The target is an exonuclease domain-containing protein from Pseudomonadota: MPTITVFDLEFTAWDGSMARHWLTPGEFKEVVQIGAVKLDAATLAPLAEFDLLVRPRVNPVLSPYFERLTGITGARLALHGVDFAEAYARFAAFAAGGVICAFGHDEWVLEENIRLYGIRDAAPLPPFHDLRAWFAGHGIDPRGLHSCDIGPLLGVPFEGRAHDALNDSRSIAAAMGVMAARGATLRVAA

The starting design is a minibinder of 93 residues: SEEKAKRSYERRFGHAYLYLKEKGDEELLEKLVEAFKAFMKEFFGVDPDVDAVLEQVEREIEAGEFTELLDEEYFYDAIRRYINYGVFIKKKQ

The site centers on a target helix bearing W108, E111, E112, R115 and L116. It is flanked by a target loop running from H21 to K29 and by a patch around H105, D130 and R132. The binder meets this surface mainly with its fourth helix and the loop leading into it. Nothing here is measured in the lab: all structures and binding effects are computed predictions.

Each variant is made from, and compared with, the best design so far, called the parent.

Q: What does R12Y do in the binder's first helix?

A: The prediction is about level, so the change is not kept. Tyrosine rests against target W108 just as arginine does, and an aromatic ring appears to offer no advantage there.

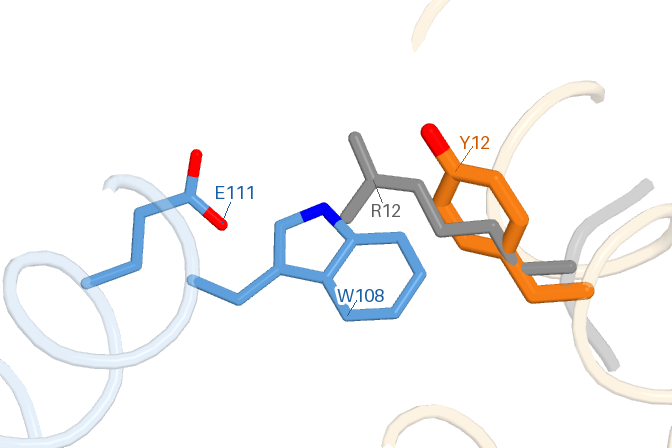
R12Y beside target W108 and E111, with the old side chain in gray, the new one in orange and target residues in blue. Dashes in these pictures mark polar contacts in a single prediction; the text goes by what most predictions agree on, which may be fewer bonds.

Q: How does R80S fare in the fourth helix?

A: The modelled interface improves, and this variant becomes the parent. Arginine forms a salt bridge with target E112, but also brings its positive charge close to target K29. Serine gives up both while staying against target W22 and L23.

Elsewhere, binder N84 gains a hydrogen bond to the backbone of target W22, and binder Y9 and F39 meet target R115. Removing a long, charged side chain may let the helix settle better against the target loop.

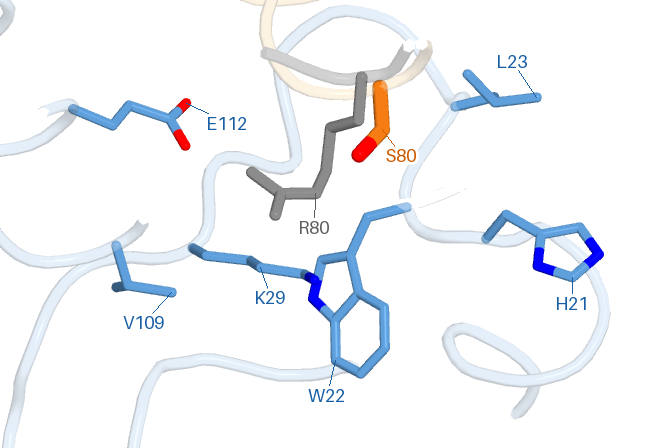
R80S with target W22, L23, K29 and E112.

Q: What about N84Q, one turn along the same helix?

A: It comes out far ahead in the prediction and is carried forward. Asparagine touches target F28 and hydrogen-bonds to the backbone of W22. Glutamine keeps these contacts and adds hydrogen bonds to the target backbone at T24 and G26. Binder V87 also meets target F28, and binder L69 reaches target A136.

Both side chains end in an amide, but glutamine is one carbon longer. That reach probably places the amide where the loop's backbone can surround it with partners.

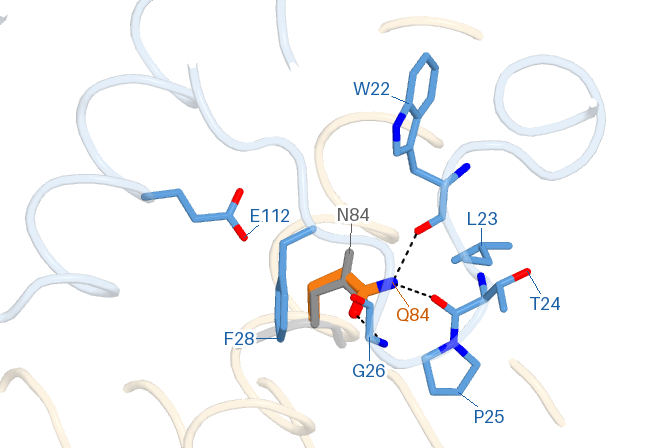
N84Q with target W22, T24, G26 and F28.

Q: Does Y82F, also in the fourth helix, make a difference?

A: It is predicted to be harmless but no better, and the parent stays. Neither ring makes steady contact with the target, so the hydroxyl being removed has no evident job at the interface.

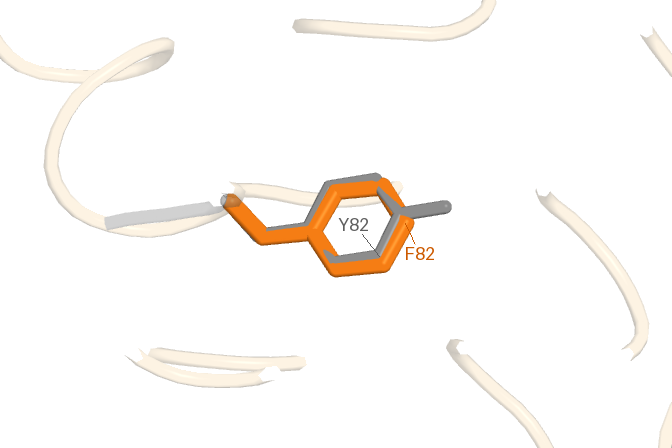
Y82F, with no target residue near enough to be drawn.

Q: What happens when L69V in the binder's loop is paired with D77Q in the fourth helix?

A: The modelled interface deteriorates sharply, and both changes are dropped. Leucine lies against target R132, A133 and A136, while the shorter valine trades A136 for P142. Glutamine at 77 stays on target W108 but exchanges aspartate's salt bridge with target K29 for a hydrogen bond to the backbone of target H105.

Binder A78 also loses touch with target W108, and binder V87 with target F28, suggesting that the helix shifts. This variant cannot assign the damage to either change alone.

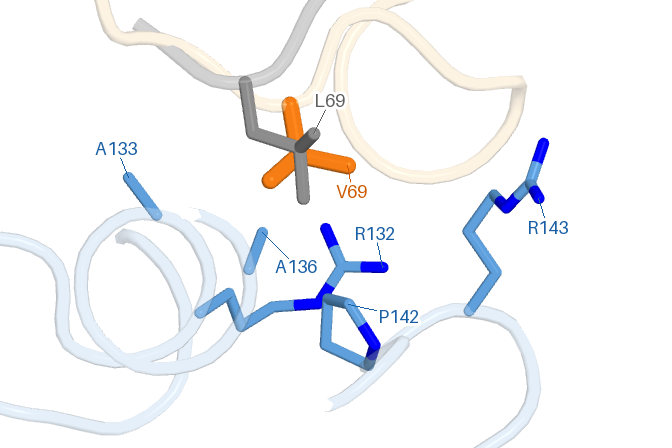
L69V with target R132, A133, A136 and P142.

Q: How do R81E and Y85M do together in the fourth helix?

A: The pair is superior by the score and joins the parent. Arginine at 81 has a salt bridge with target E112 but sits near the like charge of target K29. Glutamate leaves both, though it acquires its own like-charged neighbor in target E111. At 85, tyrosine contacts target E112 and R115, whereas methionine contacts E112 and L116.

A flexible, nonpolar methionine plausibly suits that leucine, and relief from K29 may contribute, but the effects are not separated.

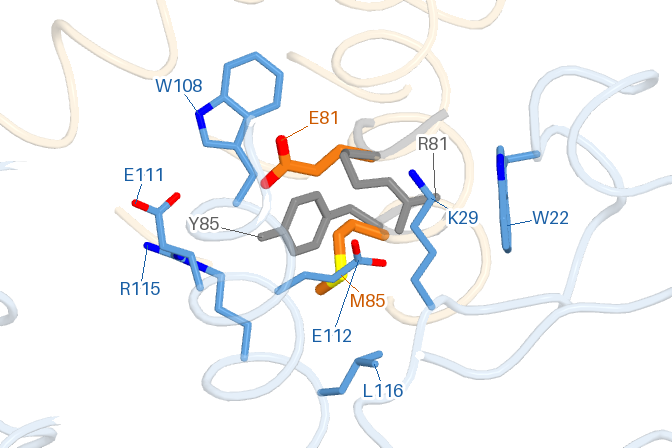
R81E and Y85M with target K29, E111, E112, R115 and L116.

Q: What is the effect of R12M in the first helix?

A: The modelled interface is about as good as before, and arginine stays. In this parent, binder R12 touches target W108 and forms a salt bridge with target E111. Methionine keeps only the tryptophan contact. Binder E81 is also no longer close to target E111, so reduced repulsion might offset the lost bridge.

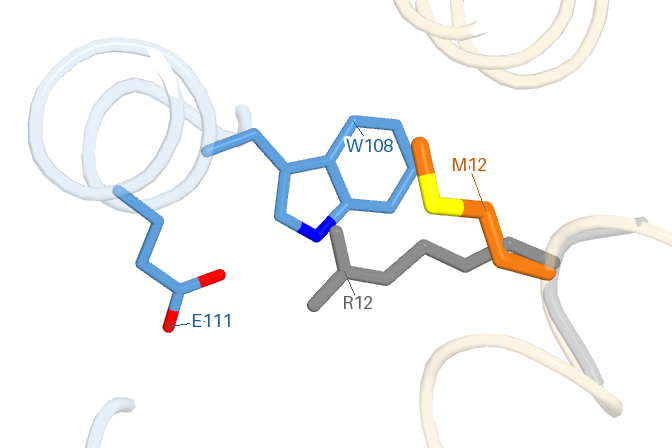
R12M with target W108 and E111.

Q: And R12K together with E68D in the binder's loop?

A: The variant ties with the parent in the prediction and is set aside. Both changes preserve charge. Lysine still leans on target W108 but lacks the salt bridge to E111. Aspartate retains the hydrogen bond to target H105 while standing clear of the negative target D130. These differences may be small, or they may cancel.

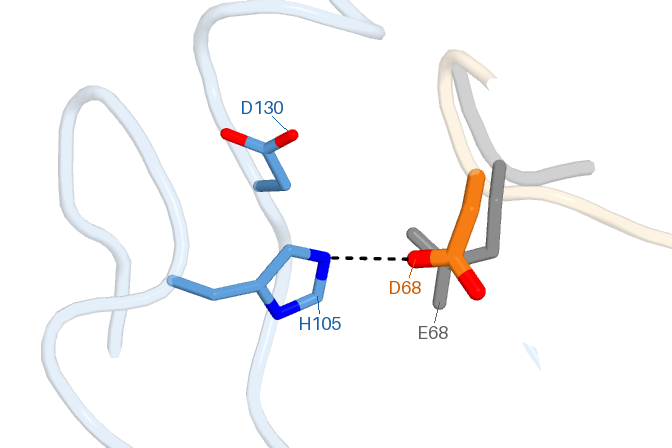
E68D with target H105 and D130.

Q: What does A78Y do in the fourth helix?

A: It is predicted to destabilize the complex greatly, so alanine stays. Either side chain touches target W108, but with tyrosine at 78, binder Y74 leaves that tryptophan for target G104 and D130. Binder E73 also stops lying against target R132.

The likely cause is crowding. Alanine's methyl group fits beside W108, while a large ring seems to displace its neighbors.

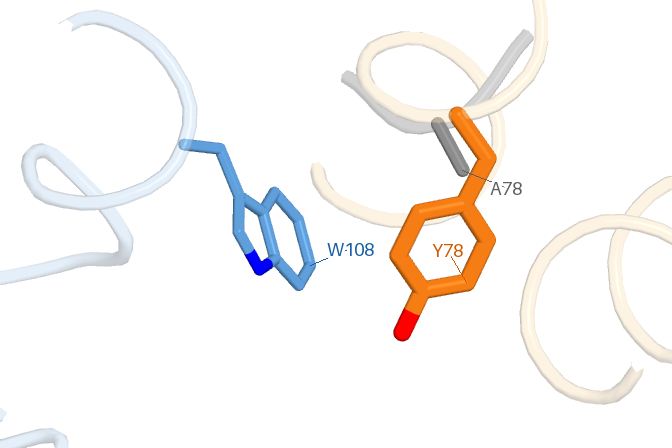
A78Y with target W108.

Q: How does D77S fare on its own?

A: The prediction hardly moves, and the parent is retained. Serine keeps the contact with target W108 and loses the salt bridge to target K29, so that bridge looks dispensable here. Its loss alone is therefore an unlikely explanation for the earlier result of L69V with D77Q, although the parent has changed since then.

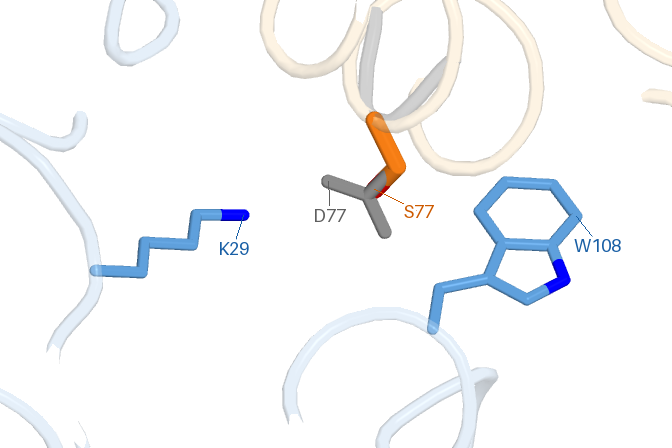
D77S with target K29 and W108.

Q: What comes of V87I, farther along the fourth helix?

A: It is neutral by the score and is not adopted. Valine touches target P25 and F28, while isoleucine touches only P25. Elsewhere, binder D71 picks up target R143. The extra carbon seems to find no additional surface to cover.

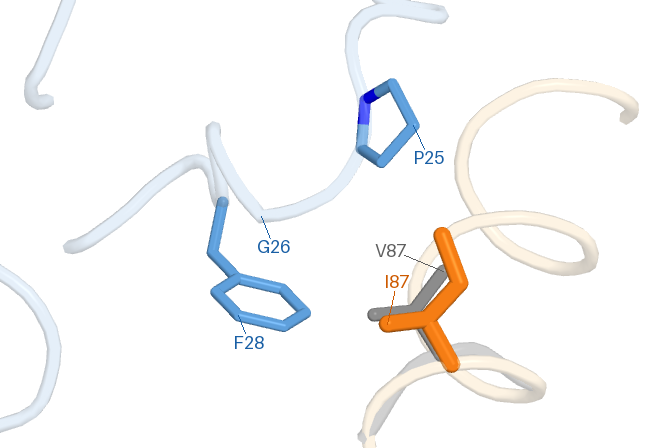
V87I with target P25, G26 and F28.

Q: What if Y76R and I83A are made together in that helix?

A: The variant falls far behind in the prediction and is discarded. Arginine keeps tyrosine's contact with target H21 and adds M18, while alanine, like isoleucine, touches target L23.

The more telling differences lie nearby. Binder Q84 loses its hydrogen bonds to the target backbone at T24 and G26, and binder S80 moves from target W22 toward H21 and K29. One or both of the original bulky residues may hold the target loop in register with Q84.

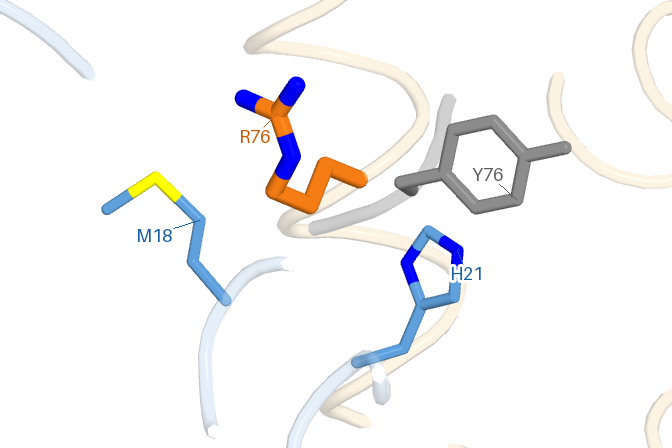
Y76R with target M18 and H21.

Q: What about L69Y in the loop with E81R, which restores the starting arginine?

A: Together they are predicted to be harmless, with no gain, and neither is kept. Tyrosine covers the same target residues as leucine, R132, A133, A136 and P142, and adds R143. Arginine regains both its salt bridge with target E112 and its closeness to target K29.

This suggests that glutamate at 81 is not essential, though a gain from one change could be hiding a loss from the other.

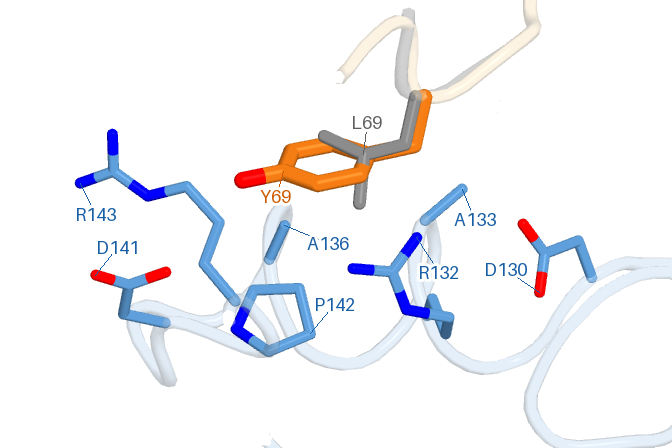
L69Y with target R132, A133, A136, P142 and R143.

Q: How does Y74L in the fourth helix compare?

A: It comes out roughly even in the prediction, leaving the parent in place. Leucine nestles against target H105 and W108 as tyrosine does, although binder E68 loses its hydrogen bond to target H105 and its proximity to target D130. Nonpolar bulk appears sufficient at 74, with or without a ring.

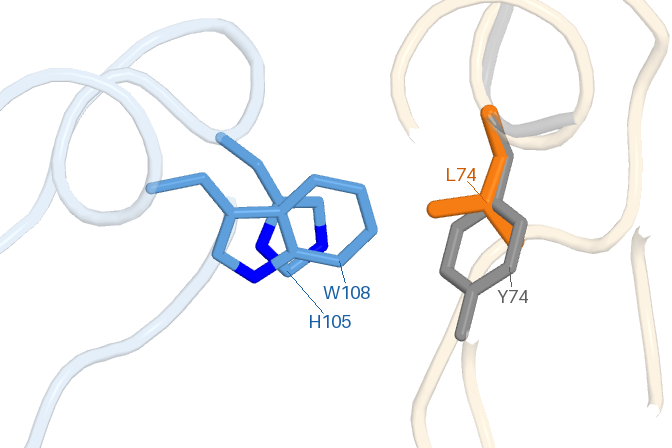
Y74L with target H105 and W108.

Q: What follows from F43Y in the second helix plus T67D in the loop?

A: The modelled interface neither improves nor deteriorates appreciably, and the changes are left out. Either ring at 43 lies against target R115, and either residue at 67 only grazes target A133. The added hydroxyl and charge find no evident new partner.

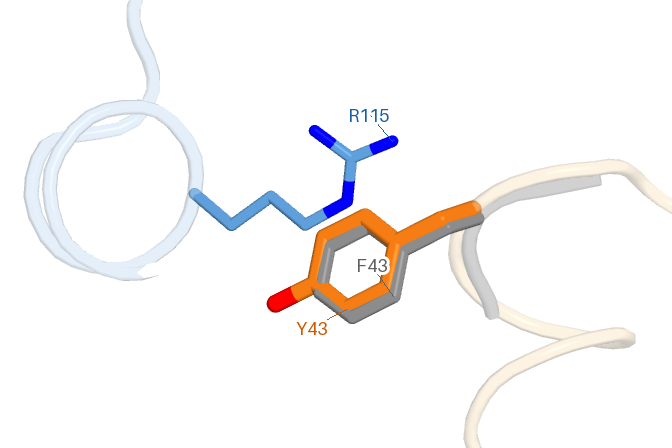
F43Y with target R115.

The best design overall carries R80S, R81E, N84Q and Y85M. It comes out far ahead of the start in the prediction, and its interface is modelled with confidence.

Its sequence is: SEEKAKRSYERRFGHAYLYLKEKGDEELLEKLVEAFKAFMKEFFGVDPDVDAVLEQVEREIEAGEFTELLDEEYFYDAISEYIQMGVFIKKKQ

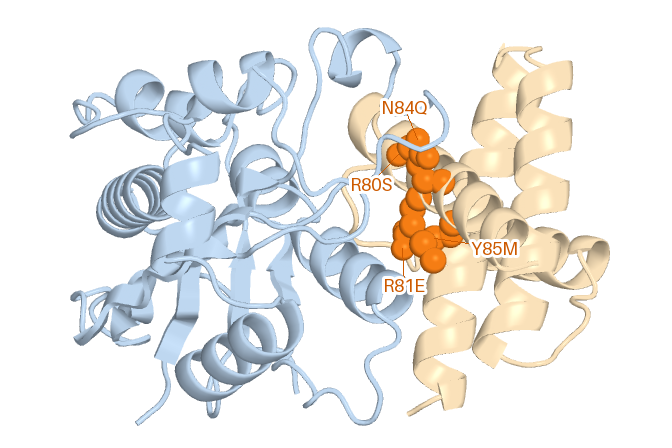
The whole final complex, with the target in pale blue, the binder in pale orange and the side chains that differ from the start as orange spheres.

Along the target's H21 to K29 loop, the predictions favor a glutamine at binder position 84, long enough to hydrogen-bond to the backbone, and a small serine at 80 over an arginine close to target K29. Binder Y76 and I83 flank this arrangement and are best not replaced together with arginine and alanine.

Around target W108, they favor a small alanine at 78 and a substantial side chain at 74, where tyrosine and leucine both serve. Farther along the target helix, the best model sets binder Y9, F39 and F43 against R115, and binder M85 and F88 against L116, with the benefit of M85 seen only alongside E81. At the target's R132 patch, binder position 69 takes leucine and appears to tolerate tyrosine.

The salt bridges from binder positions 12 and 77 seem to matter little. The predictions instead warn against a bulky ring at 78, against L69V combined with D77Q, and against changes that pull Q84 away from the target's backbone.